# Side-chain changes in a nanobody against an ELMO domain-containing protein

The target is an ELMO domain-containing protein from flowering plants (Mesangiospermae).

Target sequence: MFLCIITESFQRLLNKQDGHRAEWEYPFAVAGINISFMLTQMLDLKAGYPSSLSGICFLQLLEDDEMAFDNLFCVAFQMMDAQWLAKRATYMEFNDVLKSTRMELELELALEGISSVKDLPAYNLLR

Starting nanobody, numbered sequentially: QVQLQESGGGLVQPGGSLRLSCAASGTIISLSPMGWYRQAPGKERELVASINPLDFKPYAESVEGRFTISRDNVKNTLYLQMNSLKPEDTAMYYCRDDNTDSWGQGTQVTVSS

The predicted pose of the binder on its target:
């Protein structure tokens, strides 16, 4: 798949890891897998039809952007990174930060006027 | 209604072992981050070990190498194997389900000669 936009955002995060975030480096791959799992649950993707507000909102985003999941993944990853740094989190707080990220993302998806992943307040973290 | 019931605590000599169990109902623990916490007299409750649905298992430095968290998804039961126990491990131990913010009533572990 050509995930050029996601790849660029992901490469920026990896470059921060190499230069400024060595202590996060080891859990980085773990975070990515867990965020993917979190999104799959949050958006009801295994059910084939959404029943949650977040899943319904995501379907609307997907109608206009085939890359909506990939863009949302990048946003969620940046949200988790920002919360991790703000809380000065350790390995022990990994699940707490992931839960907090999910809750914040659900709130943003429910905002009025969200018609694209770029409309999410947290999208600014990718720029 | 979520219920978490801890068992397996007791009195043990230093160097001994105990296995704690947390039987859960009203929740599916394989889909939730689960944790063991402890609270010693006069201290704040602290996270000892956790496990999430993808088997990421962080441990507190004070117990790493001695304690092992695990779960049995068929029995819907969380475990904490505690080896090489020390007097400073004496505490009430609690099981928590992160998704539901539910706690058990606790099981007492006392390490004394």
């Amino acid at each position: 798949m050509f995930l050029c936009i996601i790849t660029e955002s992901f490469q920026r995060l990896l470059n921060k890891q190499d230069g400024h975030r060595a202590e996060w480096e080891y859990p980085f791959a773990v975070a990515g897998i867990n965020i993917s799992f979190m999104l799959t649950q949050m958006l009801d993707l295994k059910a084939g039809y959404p029943s949650s507000l977040s899943g319904i909102c995501f379907l609307q985003l997907l109608e206009d952007d085939e890359m909506a999941f990939d863009n949302l993944f990048c946003v969620a990853f940046q949200m988790m990174d920002a919360q991790w740094l703000a809380k000065r989190a350790t390995y022990m707080e990994f699940n707490d930060v992931l839960k907090s990220t999910r809750m914040e993302l659900e709130l943003e998806l429910a905002l009025e006027g969200i018609s694209s992943v770029k409309d999410l307040p947290a999208y600014n973290l990718l720029r | 209604q979520v219920q978490l019931q801890e068992s397996g605590g007791g009195l043990v000599q230093p160097g001994g072992s105990l296995r704690l169990s947390c039987a859960a109902s009203g929740t599916i623990i394989s889909l939730s981050p689960m944790g063991w916490y402890r609270q010693a007299p006069g201290k704040e409750r602290e996270l000892v070990a956790s496990i999430n649905p993808l088997d990421f298992k962080p441990y507190a430095e004070s117990v790493e190498g001695r304690f092992t968290i695990s779960r049995d998804n068929v029995k819907n039961t969380l475990y904490l194997q505690m080896n090489s126990l020390k007097p400073e491990d004496t505490a009430m131990y609690y099981c928590r389900d992160d998704n539901t913010d539910s706690w058990g009533q606790g099981t007492q572990v006392t390490v004394s000669s």

Every structure and effect on binding described here comes from computation, not experiment.

## P33A and F56W

For the P33A/F56W mutant, we'd expect weaker binding than the starting parent's. In the parent, binder Pro33 (CDR1) rests against target Asn95, and Phe56 (CDR2) against target Val30 and Phe94. The mutant can't be placed reliably on the target, and this pairing doesn't tell us whether the smaller alanine or the larger tryptophan is responsible.

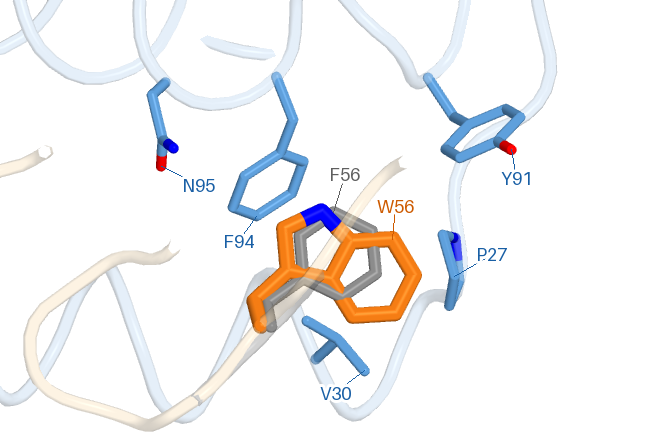
F56W near target Pro27, Val30, Tyr91, Phe94 and Asn95, with the old side chain gray, the new one orange and target residues blue. Throughout, dashed lines are the polar contacts of just the one model drawn; a bond that most other predictions lack is treated as absent in the text.

## Y59L and D98Y

Together, Y59L and D98Y are predicted to help binding. Binder Asp98 (CDR3) makes a backbone hydrogen bond to target Lys99 but sits near the like-charged target Asp96. Tyrosine removes that charge and lies against target Asn95, Asp96 and Lys99. In CDR2, Tyr59 only grazes target Met92, and leucine brushes both it and Tyr91.

Elsewhere, binder Arg96 gains a salt bridge to target Asp96, while binder Ser50 and the Leu31 backbone hydrogen-bond to target Asn95 and Gln41, respectively. Relief of repulsion is a plausible explanation, though neither change is tested alone. This mutant becomes the parent.

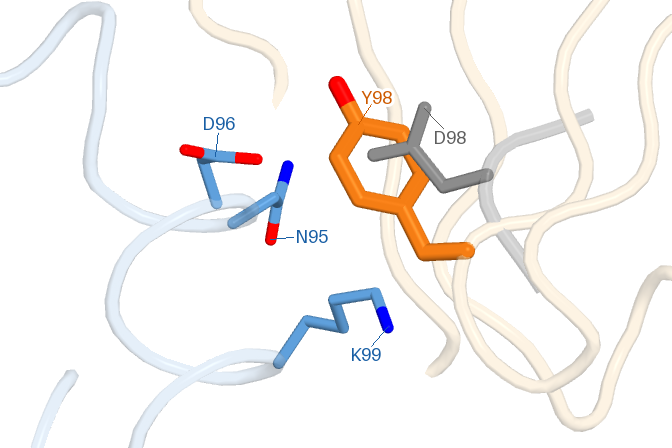
D98Y with target Asn95, Asp96 and Lys99.

## N52F

Judged against the parent, the N52F mutant's predicted hold is far looser. Binder Asn52 (CDR2) hydrogen-bonds to target Asn34 and Asn95, which a phenyl ring cannot do. No dependable bound structure emerges, and we keep asparagine.

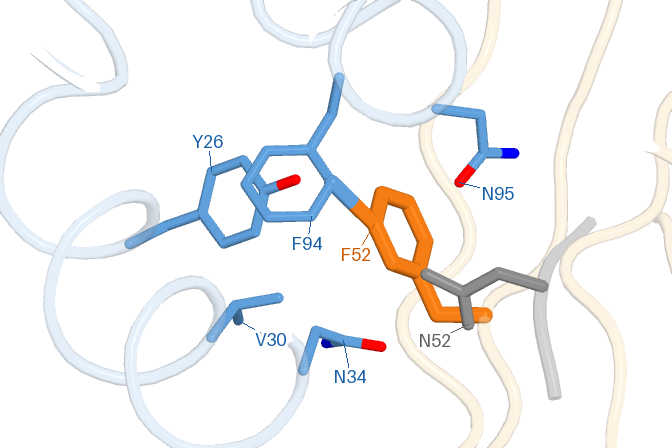
N52F among target Tyr26, Val30, Asn34, Phe94 and Asn95.

## N52Y

With N52Y, we'd expect much weaker binding than the parent's. The model again finds no convincing placement. Tyrosine has a hydroxyl, but probably holds it too far out to replace the short amide's bonds to the target asparagines.

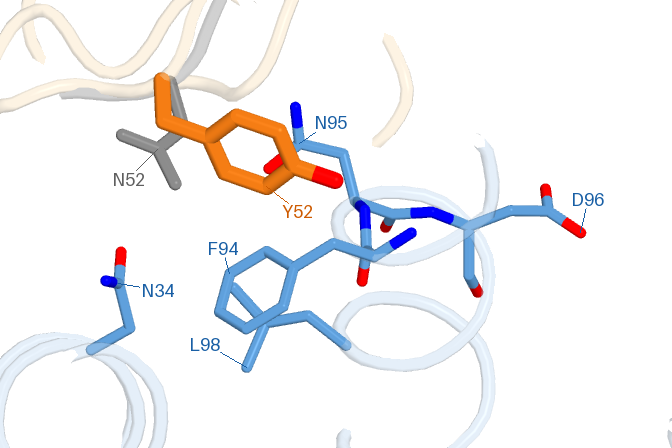
N52Y, laid onto the parent's pose, with target Asn34, Phe94, Asn95, Asp96 and Leu98.

## S50D and P53K

In the calculation, S50D with P53K hurts binding badly. In the parent's CDR2, Ser50 hydrogen-bonds to target Asn95 and Pro53 sits against target Phe37. Charges may be costly to bury at these neutral contacts, but the mutant's position is too uncertain to say. Both changes are dropped.

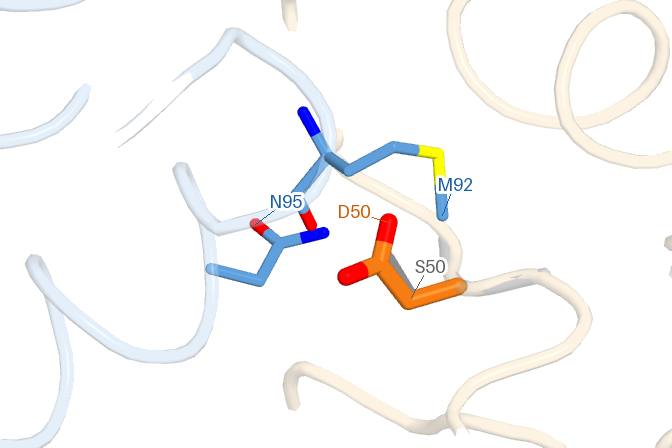
S50D, overlaid on the parent's pose, beside target Met92 and Asn95.

## L59P and D101E

The modelled hold of L59P/D101E is far looser than the parent's. Binder Leu59 lightly touches target Tyr91 and Met92, and Asp101 (CDR3) lies against target Lys99. Proline restricts the backbone and removes its NH, while glutamate pushes the charge farther out. With no trustworthy complex to inspect, either could be the cause.

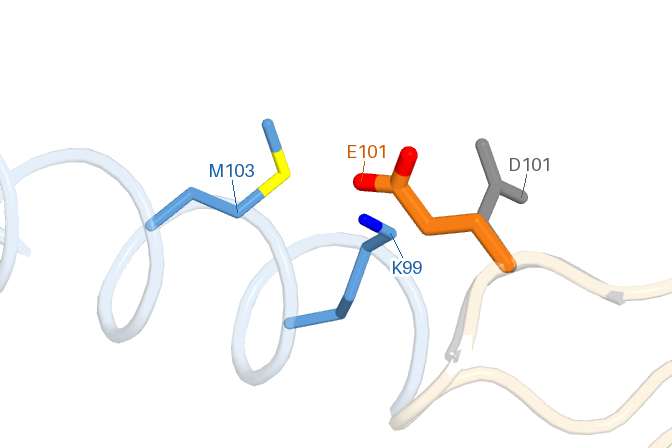
D101E, superposed on the parent's pose, with target Lys99 and Met103.

## L31Y

For L31Y, expected binding is on par with the parent's. Binder residue 31 (CDR1) hydrogen-bonds to target Gln41 through its backbone both before and after, which likely explains why the side chain matters little. Leucine stays.

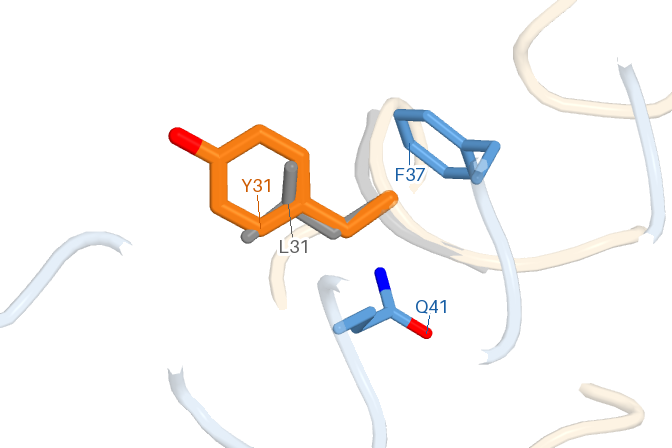
L31Y near target Phe37 and Gln41.

## I29D

By prediction, I29D neither helps nor hurts binding. Neither isoleucine nor aspartate at this CDR1 position makes a lasting target contact. Binder Leu31 trades its hydrogen bond to target Gln41 for simple packing, and binder Asp101 leaves target Lys99. The parent is unchanged.

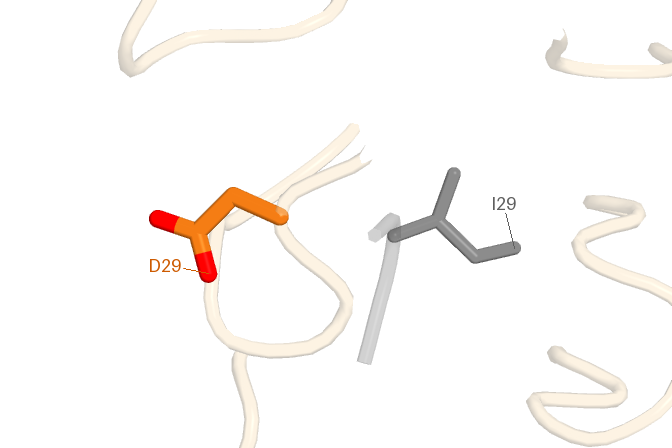
I29D, with the old binder laid onto the new pose and no target residue close enough to draw.

## L54P

Compared with the parent, L54P has a firmer predicted hold. Binder Leu54 (CDR2) touches target Ile33, Asn34 and Phe37, whereas proline touches only Ile33. Binder Leu31 now reaches Phe37, and binder Asn52 settles against target Asn34 and Phe94.

There are losses too: the Leu31 hydrogen bond to target Gln41, and the contacts of binder Pro33 and Ser50 with target Asn95. Proline may stiffen the loop in a shape that seats Asn52 better, so a residue that touches less can still help. L54P is carried forward.

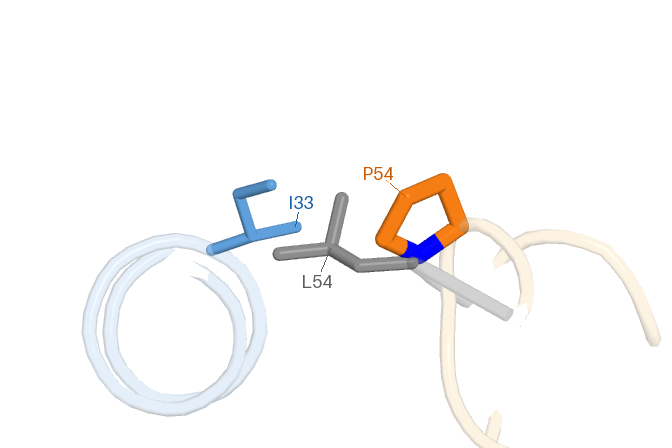
L54P beside target Ile33, with the old binder laid onto the new pose.

## F56Y and T100I

We'd expect F56Y/T100I to bind about as well as the parent. Binder Phe56 now lies against target Pro27, Val30, Tyr91 and Phe94. Tyrosine keeps all but Tyr91, which instead gains a backbone hydrogen bond from binder Leu59. Position 100 (CDR3) makes no steady contact as threonine or isoleucine. Neither change is kept.

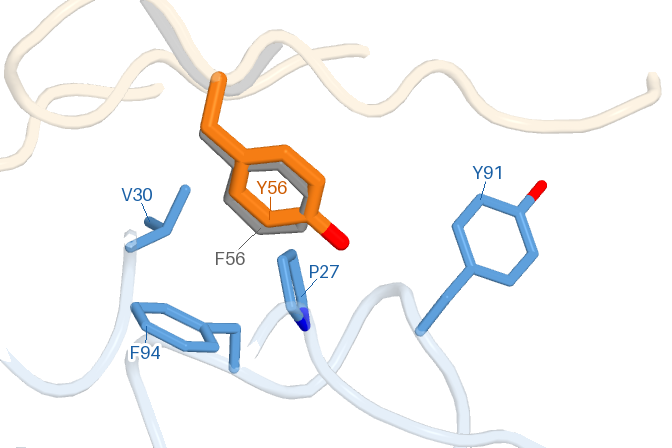
F56Y with target Pro27, Val30, Tyr91 and Phe94.

## N52F

On the Pro54 parent, N52F is computed to hurt binding. The ring fits against target Asn34, Phe94 and Asn95 but gives up the hydrogen bonds to both asparagines. Binder Leu31 also loses target Phe37, and binder Asp101 its salt bridge to target Lys99. Packing apparently can't make up for the amide, so Asn52 stays.

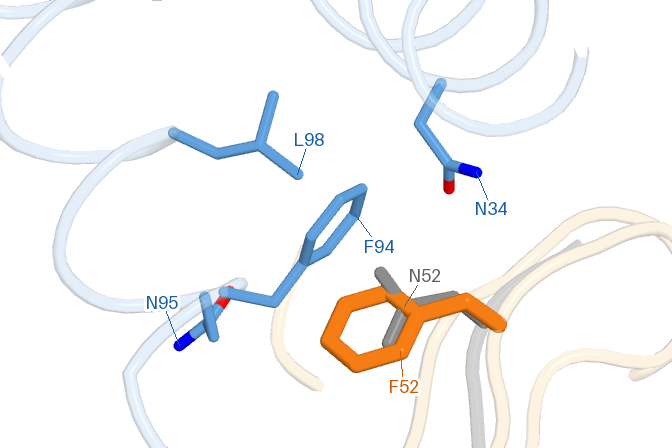
N52F against target Asn34, Phe94, Asn95 and Leu98.

## P53G and Y98G

Next to the parent's, the predicted grip of P53G/Y98G is far looser. Binder Pro53 contacts target Phe37 and hydrogen-bonds through its backbone to target Asn34, while binder Tyr98 covers target Asn95. The glycines remove both side chains and probably loosen both loops. No reliable complex results, and their effects can't be separated.

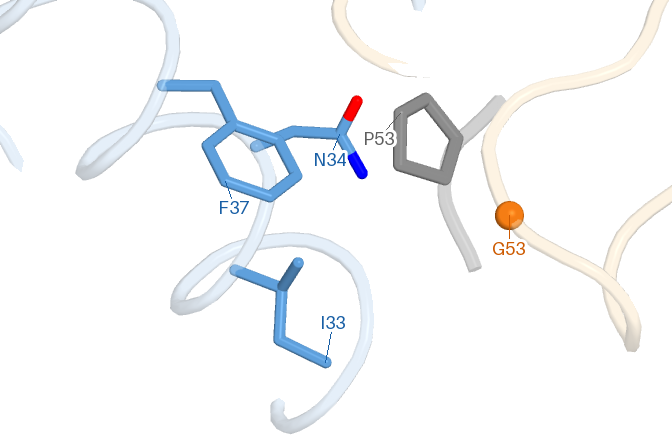
P53G, laid onto the parent's pose, with target Ile33, Asn34 and Phe37.

## P53L

For P53L, we'd expect far weaker binding than the parent's. Leucine is hydrophobic enough to suit target Phe37, yet the model can't settle on a binding position. This suggests that proline's compact ring and constrained backbone matter, which also fits the lysine and glycine mutants. Proline stays.

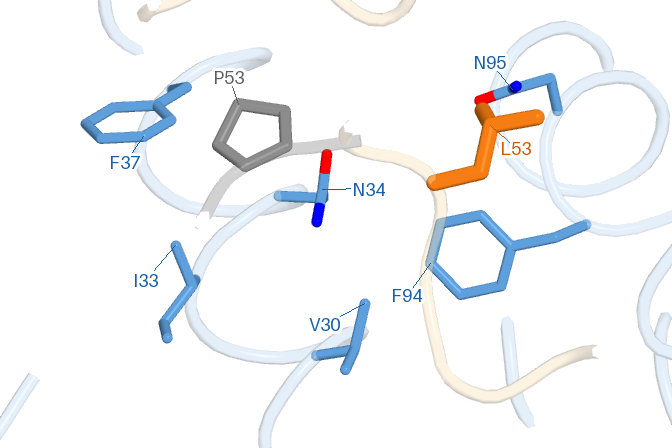
P53L, overlaid on the parent's pose, among target Val30, Ile33, Asn34, Phe37, Phe94 and Asn95.

## S50G

S50G hurts predicted binding. Binder Ser50 only skims target Asn95 in this parent, and glycine makes no steady contact. So faint a contact hardly explains the result; serine may also help support CDR2. We keep it.

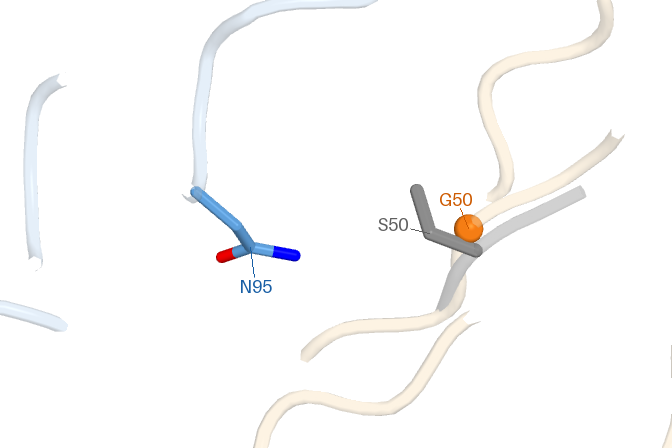
S50G next to target Asn95.

## F56W

Against the parent, the modelled hold of F56W is neither firmer nor looser. Tryptophan covers the same target residues as phenylalanine: Pro27, Val30, Tyr91 and Phe94. Binder Pro33 regains target Asn95 and Leu59 makes a backbone hydrogen bond to Tyr91, without clear benefit. The patch seems to accept various aromatic rings, and the parent stands.

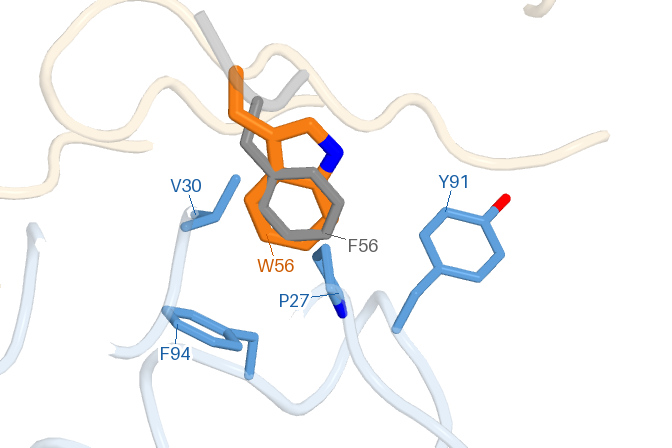
F56W with target Pro27, Val30, Tyr91 and Phe94.

## I29D and F56W

With I29D and F56W combined, we'd expect stronger binding than the parent's. Binder Ile29 has no steady partner, but Asp29 forms a salt bridge with target Lys46 and touches target Phe37. Trp56 keeps the contacts Phe56 has. Binder Ser32 and Pro33 also reach Phe37, Pro53 shifts from it to target Ile33, and Asn52 no longer rests against target Asn34.

Each change alone is predicted to be neutral, although I29D was tested before L54P. The salt bridge may therefore depend on Pro54, Trp56 or both. This mutant becomes the parent.

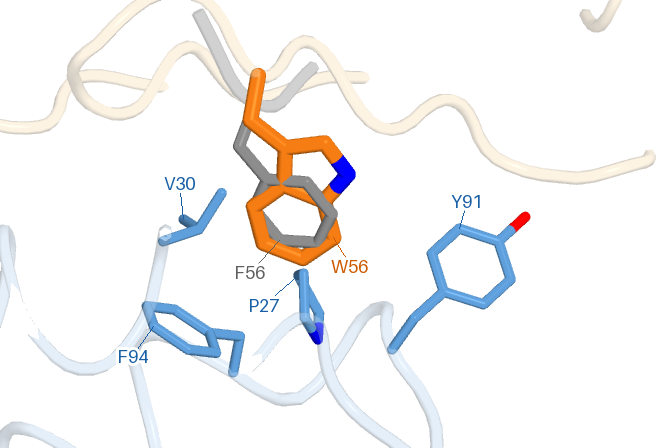
F56W, from the double mutant, against target Pro27, Val30, Tyr91 and Phe94.

## L31Y and N52F

The L31Y/N52F pair is predicted to hurt binding. Binder Tyr31 touches target Phe37 as leucine does. Phe52 lies against target Phe94 and Asn95 but lacks asparagine's hydrogen bonds to Asn34 and Asn95. Binder Pro53 regains Phe37, while Asp29 and Ser32 lose it, and the salt bridge to target Lys46 breaks. Earlier single changes make N52F the likelier cause, and neither is kept.

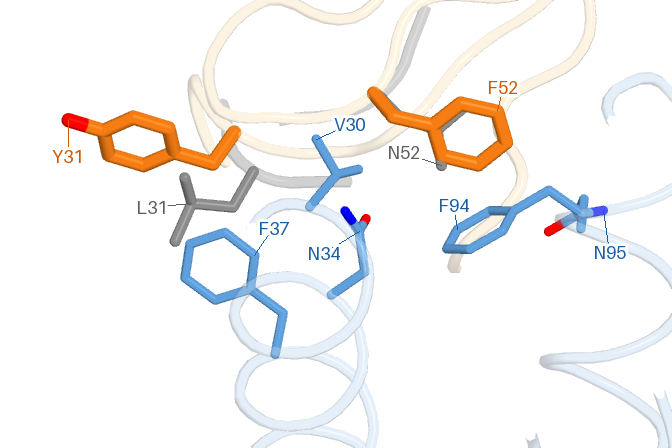
N52F and L31Y with target Val30, Asn34, Phe37, Phe94 and Asn95.

## The resulting design

The best design carries I29D, L54P, F56W, Y59L and D98Y. It is predicted to bind far better than the starting nanobody, with a confidently modelled interface.

Final sequence: QVQLQESGGGLVQPGGSLRLSCAASGTIDSLSPMGWYRQAPGKERELVASINPPDWKPLAESVEGRFTISRDNVKNTLYLQMNSLKPEDTAMYYCRDYNTDSWGQGTQVTVSS

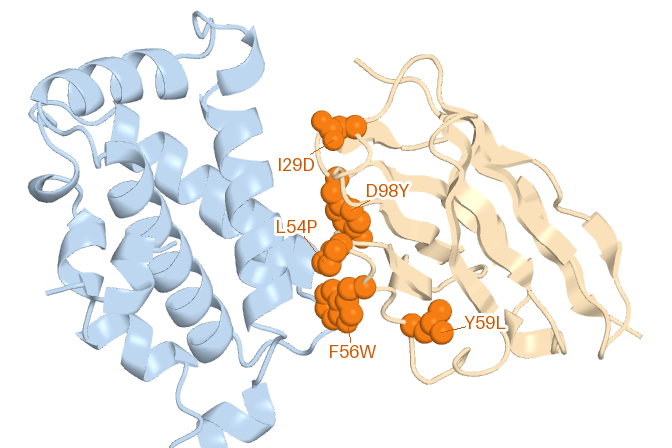
The final complex, with the target pale blue, the binder pale orange and side chains that differ from the start as orange spheres.

## What this target wants

The predictions favor a compact CDR2. Binder position 52 needs asparagine's small amide to bond with target Asn34 and Asn95. Prolines suit positions 53 and 54 beside target Ile33, and serine suits 50. Position 56 takes an aromatic ring against target Pro27, Val30, Tyr91 and Phe94, with no clear preference among rings on their own.

Around that core, binder residues 29 and 31 to 33 gather at target Phe37. The favored designs pair opposite charges: binder Asp29 with target Lys46 (seen only alongside Pro54 and Trp56), binder Arg96 with target Asp96, and binder Asp101 with target Lys99. A neutral tyrosine at binder 98, introduced with Leu59, covers target Asn95.

The predictions argue against aromatic rings at 52, replacing Pro53 and glycine at 50. Less certainly, since the evidence comes from paired changes, they also disfavor an acid at 98 next to target Asp96.